Substitutions in a minibinder against a bdelloid F-box protein

The target is an F-box domain-containing protein from Bdelloidea.

Target sequence: MTPSTANILTLSDEILLNIFNKLDNMDVLYSIIGVNRILDRVARDTSFTQSLNFLKILDNTNNLKINFILDRFCLDIIPRIKHSIKCLTIDLFSIDRVLRIGNYPQLRKLTLNNVQR

Starting minibinder sequence: DITIELTSSKDELDKTEEKFKKELEEAKKSGDEEKIRYASLGLNLVKWYRLALGEMSEEEKEEFLKANQ

Predicted starting complex, target first:
């Protein structure tokens, strides 16, 4: 028997925000933006879209998937949220693809890291 | 590892660019390869930041992107 409270699943952006805020924002963006319309609205909240750190993705992902993940961010996710991005953290692998997108109107901090001497 | 952080103030970005230019000239005179690399990365990052802010003309953007292929 399923719960008879299916309407609860659409009840509150606040509840969804609380759930998503327990996750890393890069995972929330990657998994939800462009996938489910209801969840997408919540994932576009500024708490997930203001600071993107690409070092976390590259550090936690095997080499075979890195380009695929970066492509999804650059071709699909960033264009949808770049008006809200205030901080970008990138390395030499990601800098060109991310910044070439251009026109980040609220960008206030840019950090280049993991450059080998 | 190298870390370079830039902020959005136009005055601060201009000052940072001049700082890196001076550091690059000094590093070239001393032949310090690590300092040359650091200052060069700093100048390149300033240009990337100006591009990201929409502060480059289309001609400047095209020339910059060509040079970074």
């Amino acid at each position: 028997m399923t719960p008879s409270t299916a309407n609860i699943l659409t009840l509150s952006d606040e509840i969804l925000l609380n759930i998503f805020n327990k996750l890393d924002n890069m995972d929330v963006l990657y998994s939800i933006i462009g996938v489910n319309r209801i969840l997408d609205r919540v994932a576009r909240d500024t708490s997930f879209t203001q600071s993107l750190n690409f070092l976390k993705i590259l550090d936690n992902t095997n080499n075979l998937k890195i380009n695929f993940i970066l492509d999804r961010f650059c071709l699909d996710i960033i264009p949808r949220i770049k008006h809200s991005i205030k901080c970008l953290t990138i390395d030499l692998f990601s800098i060109d693809r991310v910044l070439r997108i251009g026109n980040y109107p609220q960008l206030r901090k840019l950090t280049l890291n993991n450059v080998q001497r | 590892d190298i870390t370079i952080e830039l902020t959005s103030s136009k005055d601060e970005l201009d000052k940072t660019e001049e700082k890196f230019k001076k550091e690059l000239e000094e590093a070239k005179k001393s032949g310090d390869e690590e300092k040359i690399r650091y200052a060069s990365l700093g100048l390149n990052l300033v240009k990337w930041y100006r591009l990201a802010l929409g502060e480059m003309s289309e001609e400047e953007k095209e020339e910059f992107l060509k040079a970074n292929q």

Every structure and every effect on binding described here comes from computational prediction, not from measurement.

The first variant is I4R. Binder Ile4 lies in a strand and shares a backbone hydrogen bond with target Leu112. If arginine is introduced, the predicted verdict is a large impairment of binding, and the starting design remains the template, meaning the best design so far. The bond to Leu112 survives. A plausible explanation is that a long, charged side chain supports the strand less well than a hydrophobic, beta-branched one.

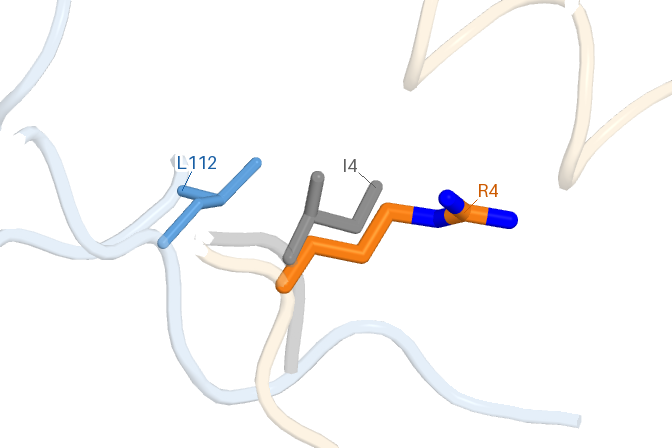
I4R beside target Leu112, with the old side chain in gray, the new one in orange and the target in blue. The close-ups each come from a single predicted structure, whose polar contacts are dashed; the description keeps to bonds found in a majority of the models.

L65Q alters the binder's third helix, where Leu65 rests against target Arg100. Modelled target engagement is reduced relative to the template. Gln65 hydrogen bonds to Arg100, but the binder moves, and its Ile2 pairs with target Leu112 instead of Val115. Nonpolar packing along the arginine may position the binder better than a polar link does.

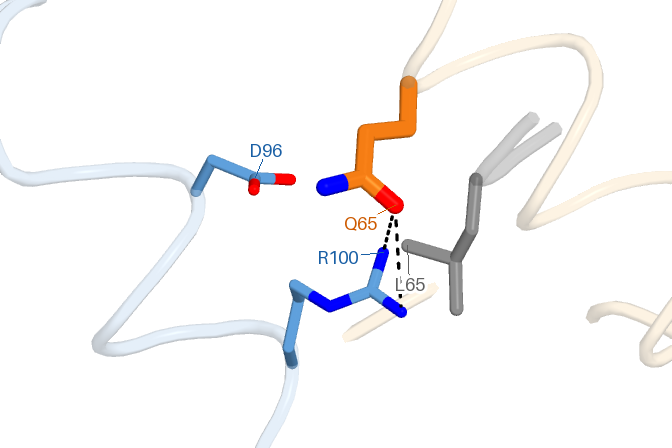
L65Q with target Asp96 and Arg100.

E5K reverses a charge on the binder strand, where Glu5 forms a salt bridge with target Lys109 and touches Thr111. Predicted binding afterward is about the same. Lys5 keeps the Thr111 contact while sitting near the like charge of Lys109. The salt bridge evidently contributes little, perhaps because water screens these charges.

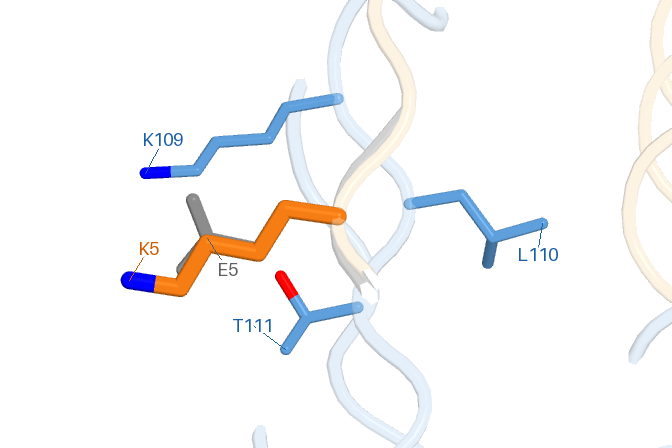
E5K with target Lys109, Leu110 and Thr111.

I4F returns to the binder isoleucine whose backbone pairs with target Leu112. In the prediction, this substitution seems to hurt binding. Phe4 keeps the hydrogen bond and adds side-chain packing against Leu112, so an extra contact is no guarantee of a gain. As with arginine, the loss of beta branching, which favors strands, may be the cost.

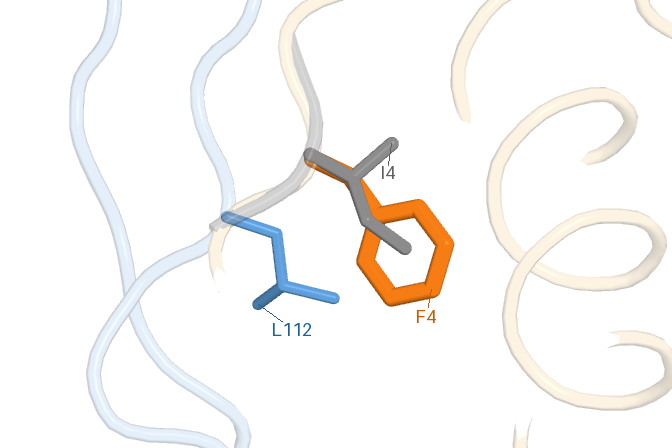
I4F beside target Leu112.

D1N removes a negative charge from the binder's first residue, which lies against target Asn114. With this substitution, affinity is expected to stay put. Asn1 only grazes target Asn114, Val115 and Gln116, and binder Ile2 switches its backbone partner from Val115 to Asn114. This end of the chain appears to tolerate small rearrangements.

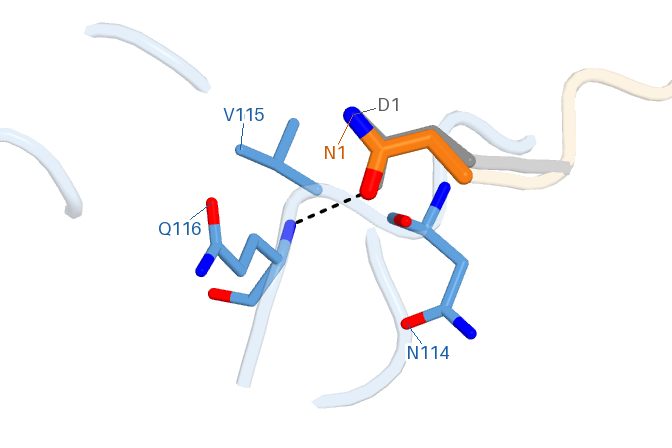
D1N with target Asn114, Val115 and Gln116.

I4Q+A52V changes both the strand position paired with target Leu112 and Ala52 in the binder's second helix. Ala52 makes backbone hydrogen bonds to target Asn103 and Tyr104 and nestles against the tyrosine. If both are introduced, the computed verdict is severe impairment. The binder cannot be placed reliably, so there are no new contacts to interpret. Valine may crowd the target loop and glutamine may weaken the strand, but their effects cannot be separated.

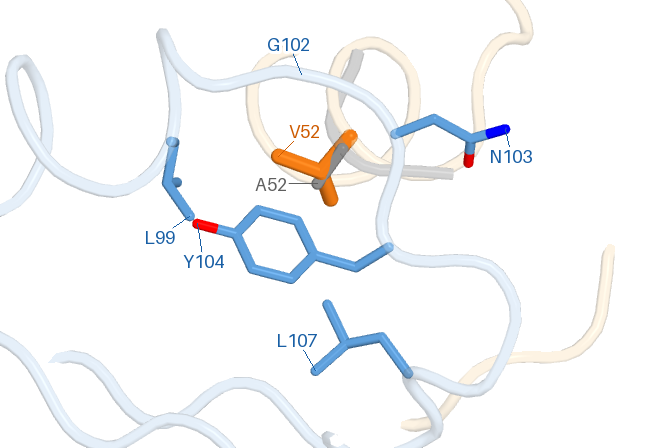
A52V with target Leu99, Gly102, Asn103, Tyr104 and Leu107.

D1N+L45M combines the terminal substitution near target Asn114 with one in the second helix, where binder Leu45 contacts target Leu110 and Leu112. Predicted engagement is comparable to that of the template. Met45 keeps both leucine contacts and also reaches target Thr111, while Asn1 just brushes Asn114. This patch seems to accept a flexible hydrophobic residue of similar size.

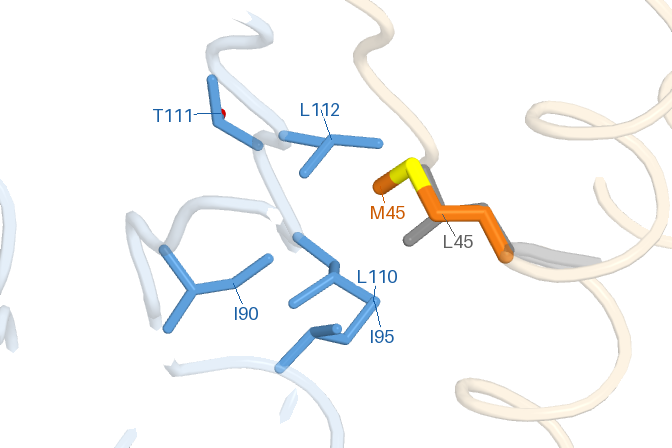
L45M with target Ile90, Ile95, Leu110, Thr111 and Leu112.

L41V shortens a residue in the binder's second helix that makes only glancing contact with target Leu92 and Val115. Binding after L41V is predicted to be weaker. Val41 actually packs against Val115, so the contacts do not explain the loss. Valine's lower preference for helices is one possible cause.

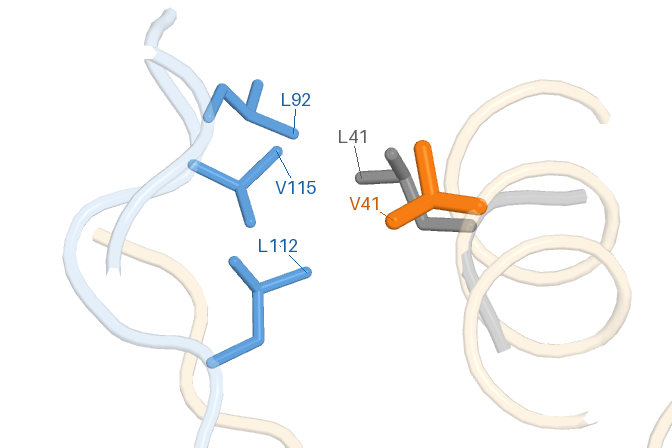
L41V with target Leu92, Leu112 and Val115.

L51P falls further along that helix, where binder Leu51 leans on target Arg100. It seems to hurt modelled binding badly, and no dependable arrangement of the complex emerges. Proline lacks the amide hydrogen used in helical bonding, and it probably distorts the backbone right beside binder Ala52, which holds the target loop.

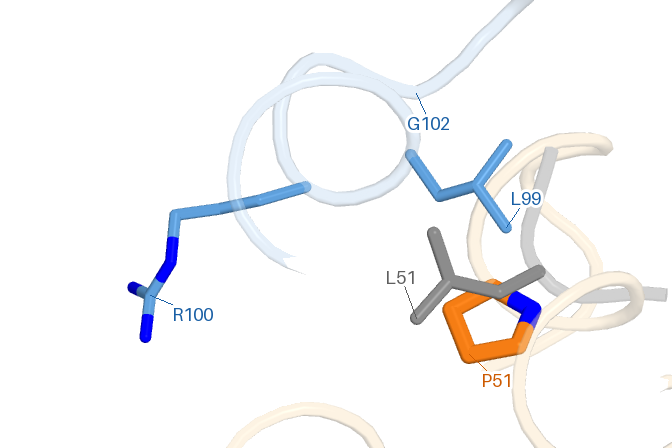
L51P with target Leu99, Arg100 and Gly102.

L45F+A52W places aromatic rings at two binder sites: Leu45, against target Leu110 and Leu112, and Ala52, against the Asn103 and Tyr104 loop. With this pair, predicted affinity decreases sharply. The binder's position is again too uncertain to yield contacts. Crowding is a reasonable inference, since both variants that enlarge Ala52 end this way, although neither tests that position alone.

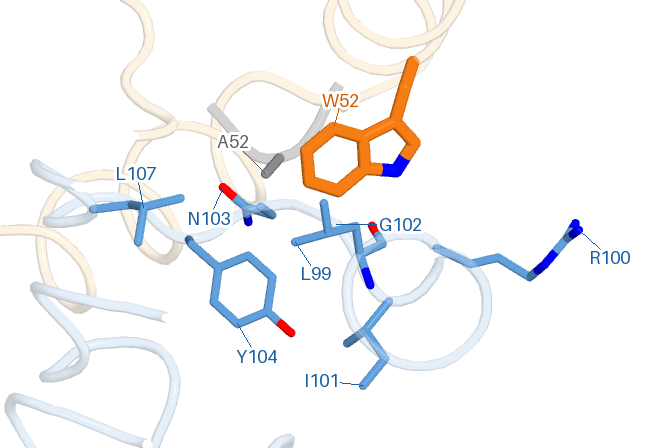
A52W, with the variant laid onto the earlier design's pose, among target residues Leu99 through Tyr104 and Leu107.

Y49F removes a hydroxyl group in the second helix. Binder Tyr49 lies against target Leu107, Arg108 and Leu110 and hydrogen bonds to the Arg108 backbone. If phenylalanine is introduced, the predicted verdict is improvement, and this variant becomes the template. Phe49 gives up the hydrogen bond, keeps the packing and adds target Lys109. The hydroxyl may not have repaid the cost of leaving water, and without it the ring may settle more comfortably among the leucines.

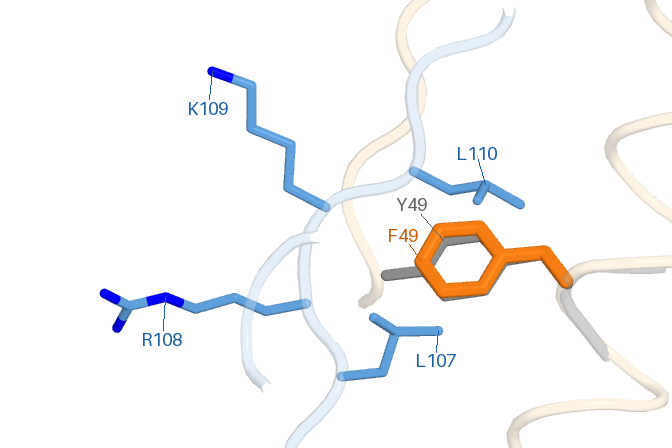
Y49F with target Leu107, Arg108, Lys109 and Leu110.

D1N+E63A removes two acidic side chains from the new template. Here binder Asp1 only skims target Asn114 and Gln116, and Glu63, in the third helix, has no lasting contact with the target. Computed engagement is improved, and both substitutions join Y49F in the template. The contacts do not explain the gain: Asn1 remains marginal, Ala63 stays off the interface, binder Thr3 loses its hydrogen bond to target Asn113, and Phe49 leaves target Arg108. Because D1N alone is neutral in the starting design, E63A may be helping through helix stability or overall charge, but it is not tested by itself.

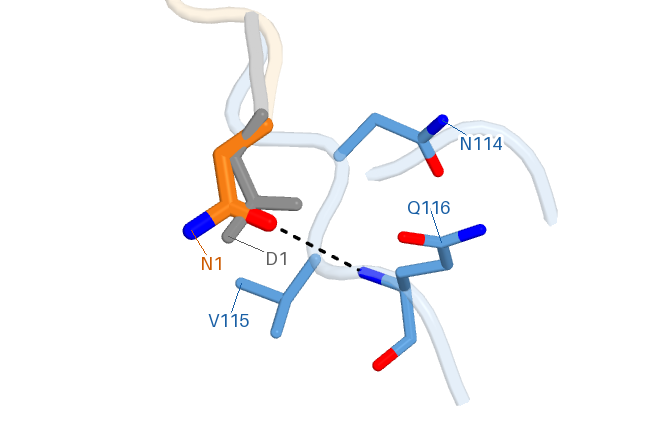
D1N near target Asn114, Val115 and Gln116.

L41W enlarges binder Leu41, which in this template sits against target Leu112. Predicted binding afterward is much weaker. Trp41 reaches both Leu92 and Leu112 of the target, so lost contact is not the explanation. Taken with L41V, the result suggests that leucine's size and shape suit this site better than either a short branched side chain or a bulky ring.

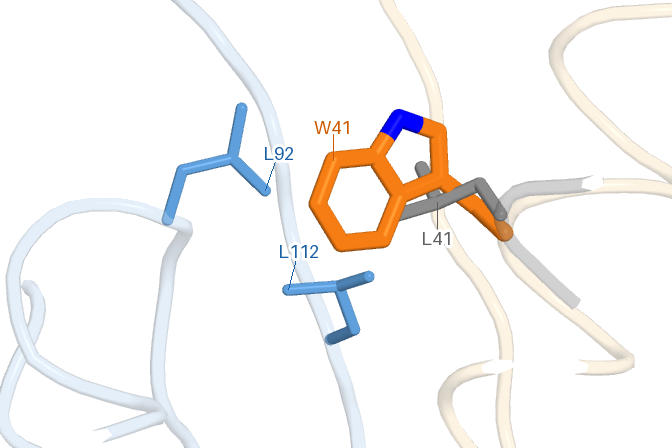
L41W with target Leu92 and Leu112.

L51N+N68F replaces binder Leu51, which contacts target Arg100, and Asn68, a third-helix residue that hardly reaches target Asp96. The pair seems to hurt predicted binding greatly. Asn51 is left with a faint contact to target Asn103, while Phe68 settles on target Ile95 and Leu99. Binder Trp48 loses its hold on Ile95 and Asp96, and Leu45 comes away from target Leu110. The new ring may compete with Trp48 just as the helix loses support from Leu51, though either substitution could dominate.

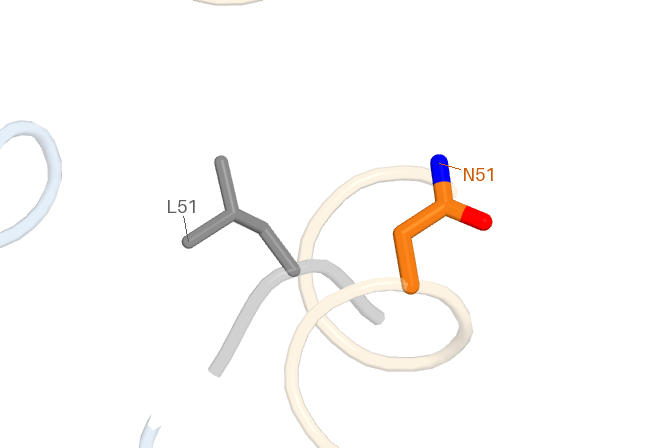
L51N, with the old binder laid onto the new pose and no target residue near enough to draw.

K47N changes a lysine in the binder's second helix that has no consistent contact with the target. With asparagine there, affinity is expected to decrease. Asn47 also stays clear of the target, so the contacts offer no explanation. Asparagine is a poor helix former and may unsettle the segment that presents binder Trp48 and Phe49.

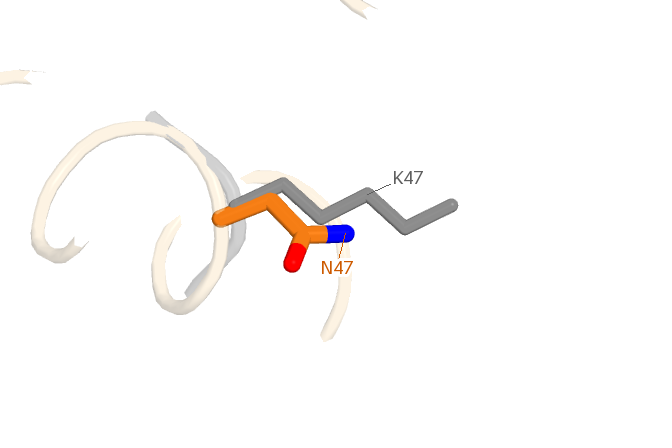
K47N, with no target residue near enough to draw.

I4L+L53A alters binder Ile4, paired with target Leu112, and Leu53 in the second helix, which touches target Leu107. If both are introduced, the modelled verdict is a large impairment. Ala53 loses Leu107 and merely grazes target Tyr104. The binder strand also slips by two residues, so that Ile2, Leu4 and Leu6 pair with target Leu112, Leu110 and Arg108, respectively. Losing beta branching at position 4, losing a hydrophobic anchor at position 53, or both could permit the slip.

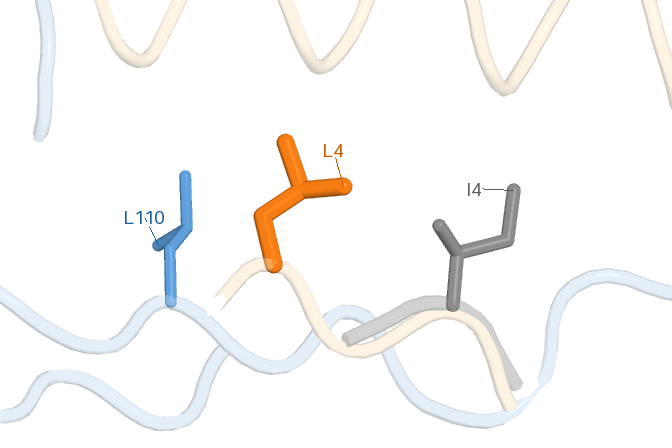
I4L beside target Leu110, with the old binder laid onto the new pose.

L6Q+S8G changes the binder strand and the loop after it. Leu6 shares a backbone hydrogen bond with target Leu110, while Ser8 pairs with and rests against target Arg108. Predicted engagement is reduced relative to the template. Gln6 now bonds to the backbone of target Leu107 and Arg108, Gly8 has no stable contact, and binder Ile2 takes over target Leu112 from Ile4. The strand has slipped again, perhaps because a polar side chain and a flexible glycine define its alignment less firmly.

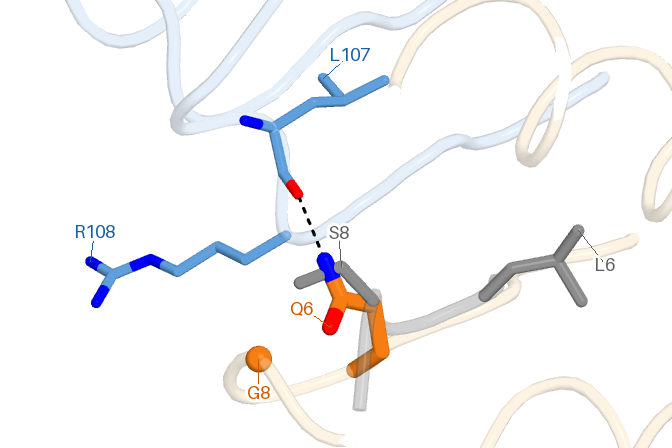
L6Q+S8G with target Leu107 and Arg108, the old binder laid onto the new pose.

The best design overall carries D1N+Y49F+E63A. It is predicted to bind far better than the starting design, and its interface is modelled with confidence.

Final sequence: NITIELTSSKDELDKTEEKFKKELEEAKKSGDEEKIRYASLGLNLVKWFRLALGEMSEEEKEAFLKANQ

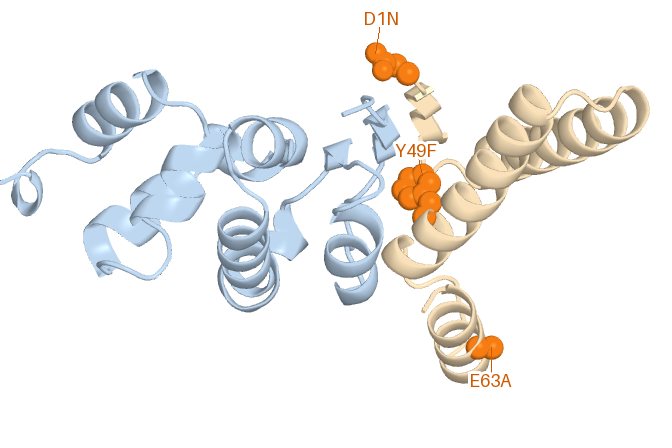
The whole final complex, with the target in pale blue, the binder in pale orange and the side chains that differ from the start as orange spheres.

For this target, the predictions favor a binder strand held in one alignment, with Ile2, Ile4, Leu6 and the adjoining Ser8 making backbone hydrogen bonds to target Asn114, Leu112, Leu110 and Arg108. Side chains matter even in this backbone pairing. Isoleucine fares best of the residues tried at position 4, and Leu6 and Ser8 are best kept, whereas charge at positions 1 and 5 makes little difference by itself.

They also favor a hydrophobic helix face beside that strand. Binder position 41 prefers leucine, and position 45 accepts leucine or methionine against target Leu110 and Leu112. Trp48 covers the target helix at Ile95, Asp96, Leu99 and Arg100, and position 49 does better with phenylalanine than tyrosine beside target Leu107 and Leu110. Position 52 probably needs to stay small to meet the target backbone at Asn103 and Tyr104. Binder Leu51 and Leu65 supply nonpolar packing against target Arg100, and Leu53 does the same against Leu107.

The predictions disfavor proline or asparagine in the binding helix at the sites tried, added bulk at position 41 and probably 52, a polar replacement for Leu65, and substitutions that let the strand slide. A new contact is no sure gain, and the favored designs preserve the strand alignment and the helix packing together.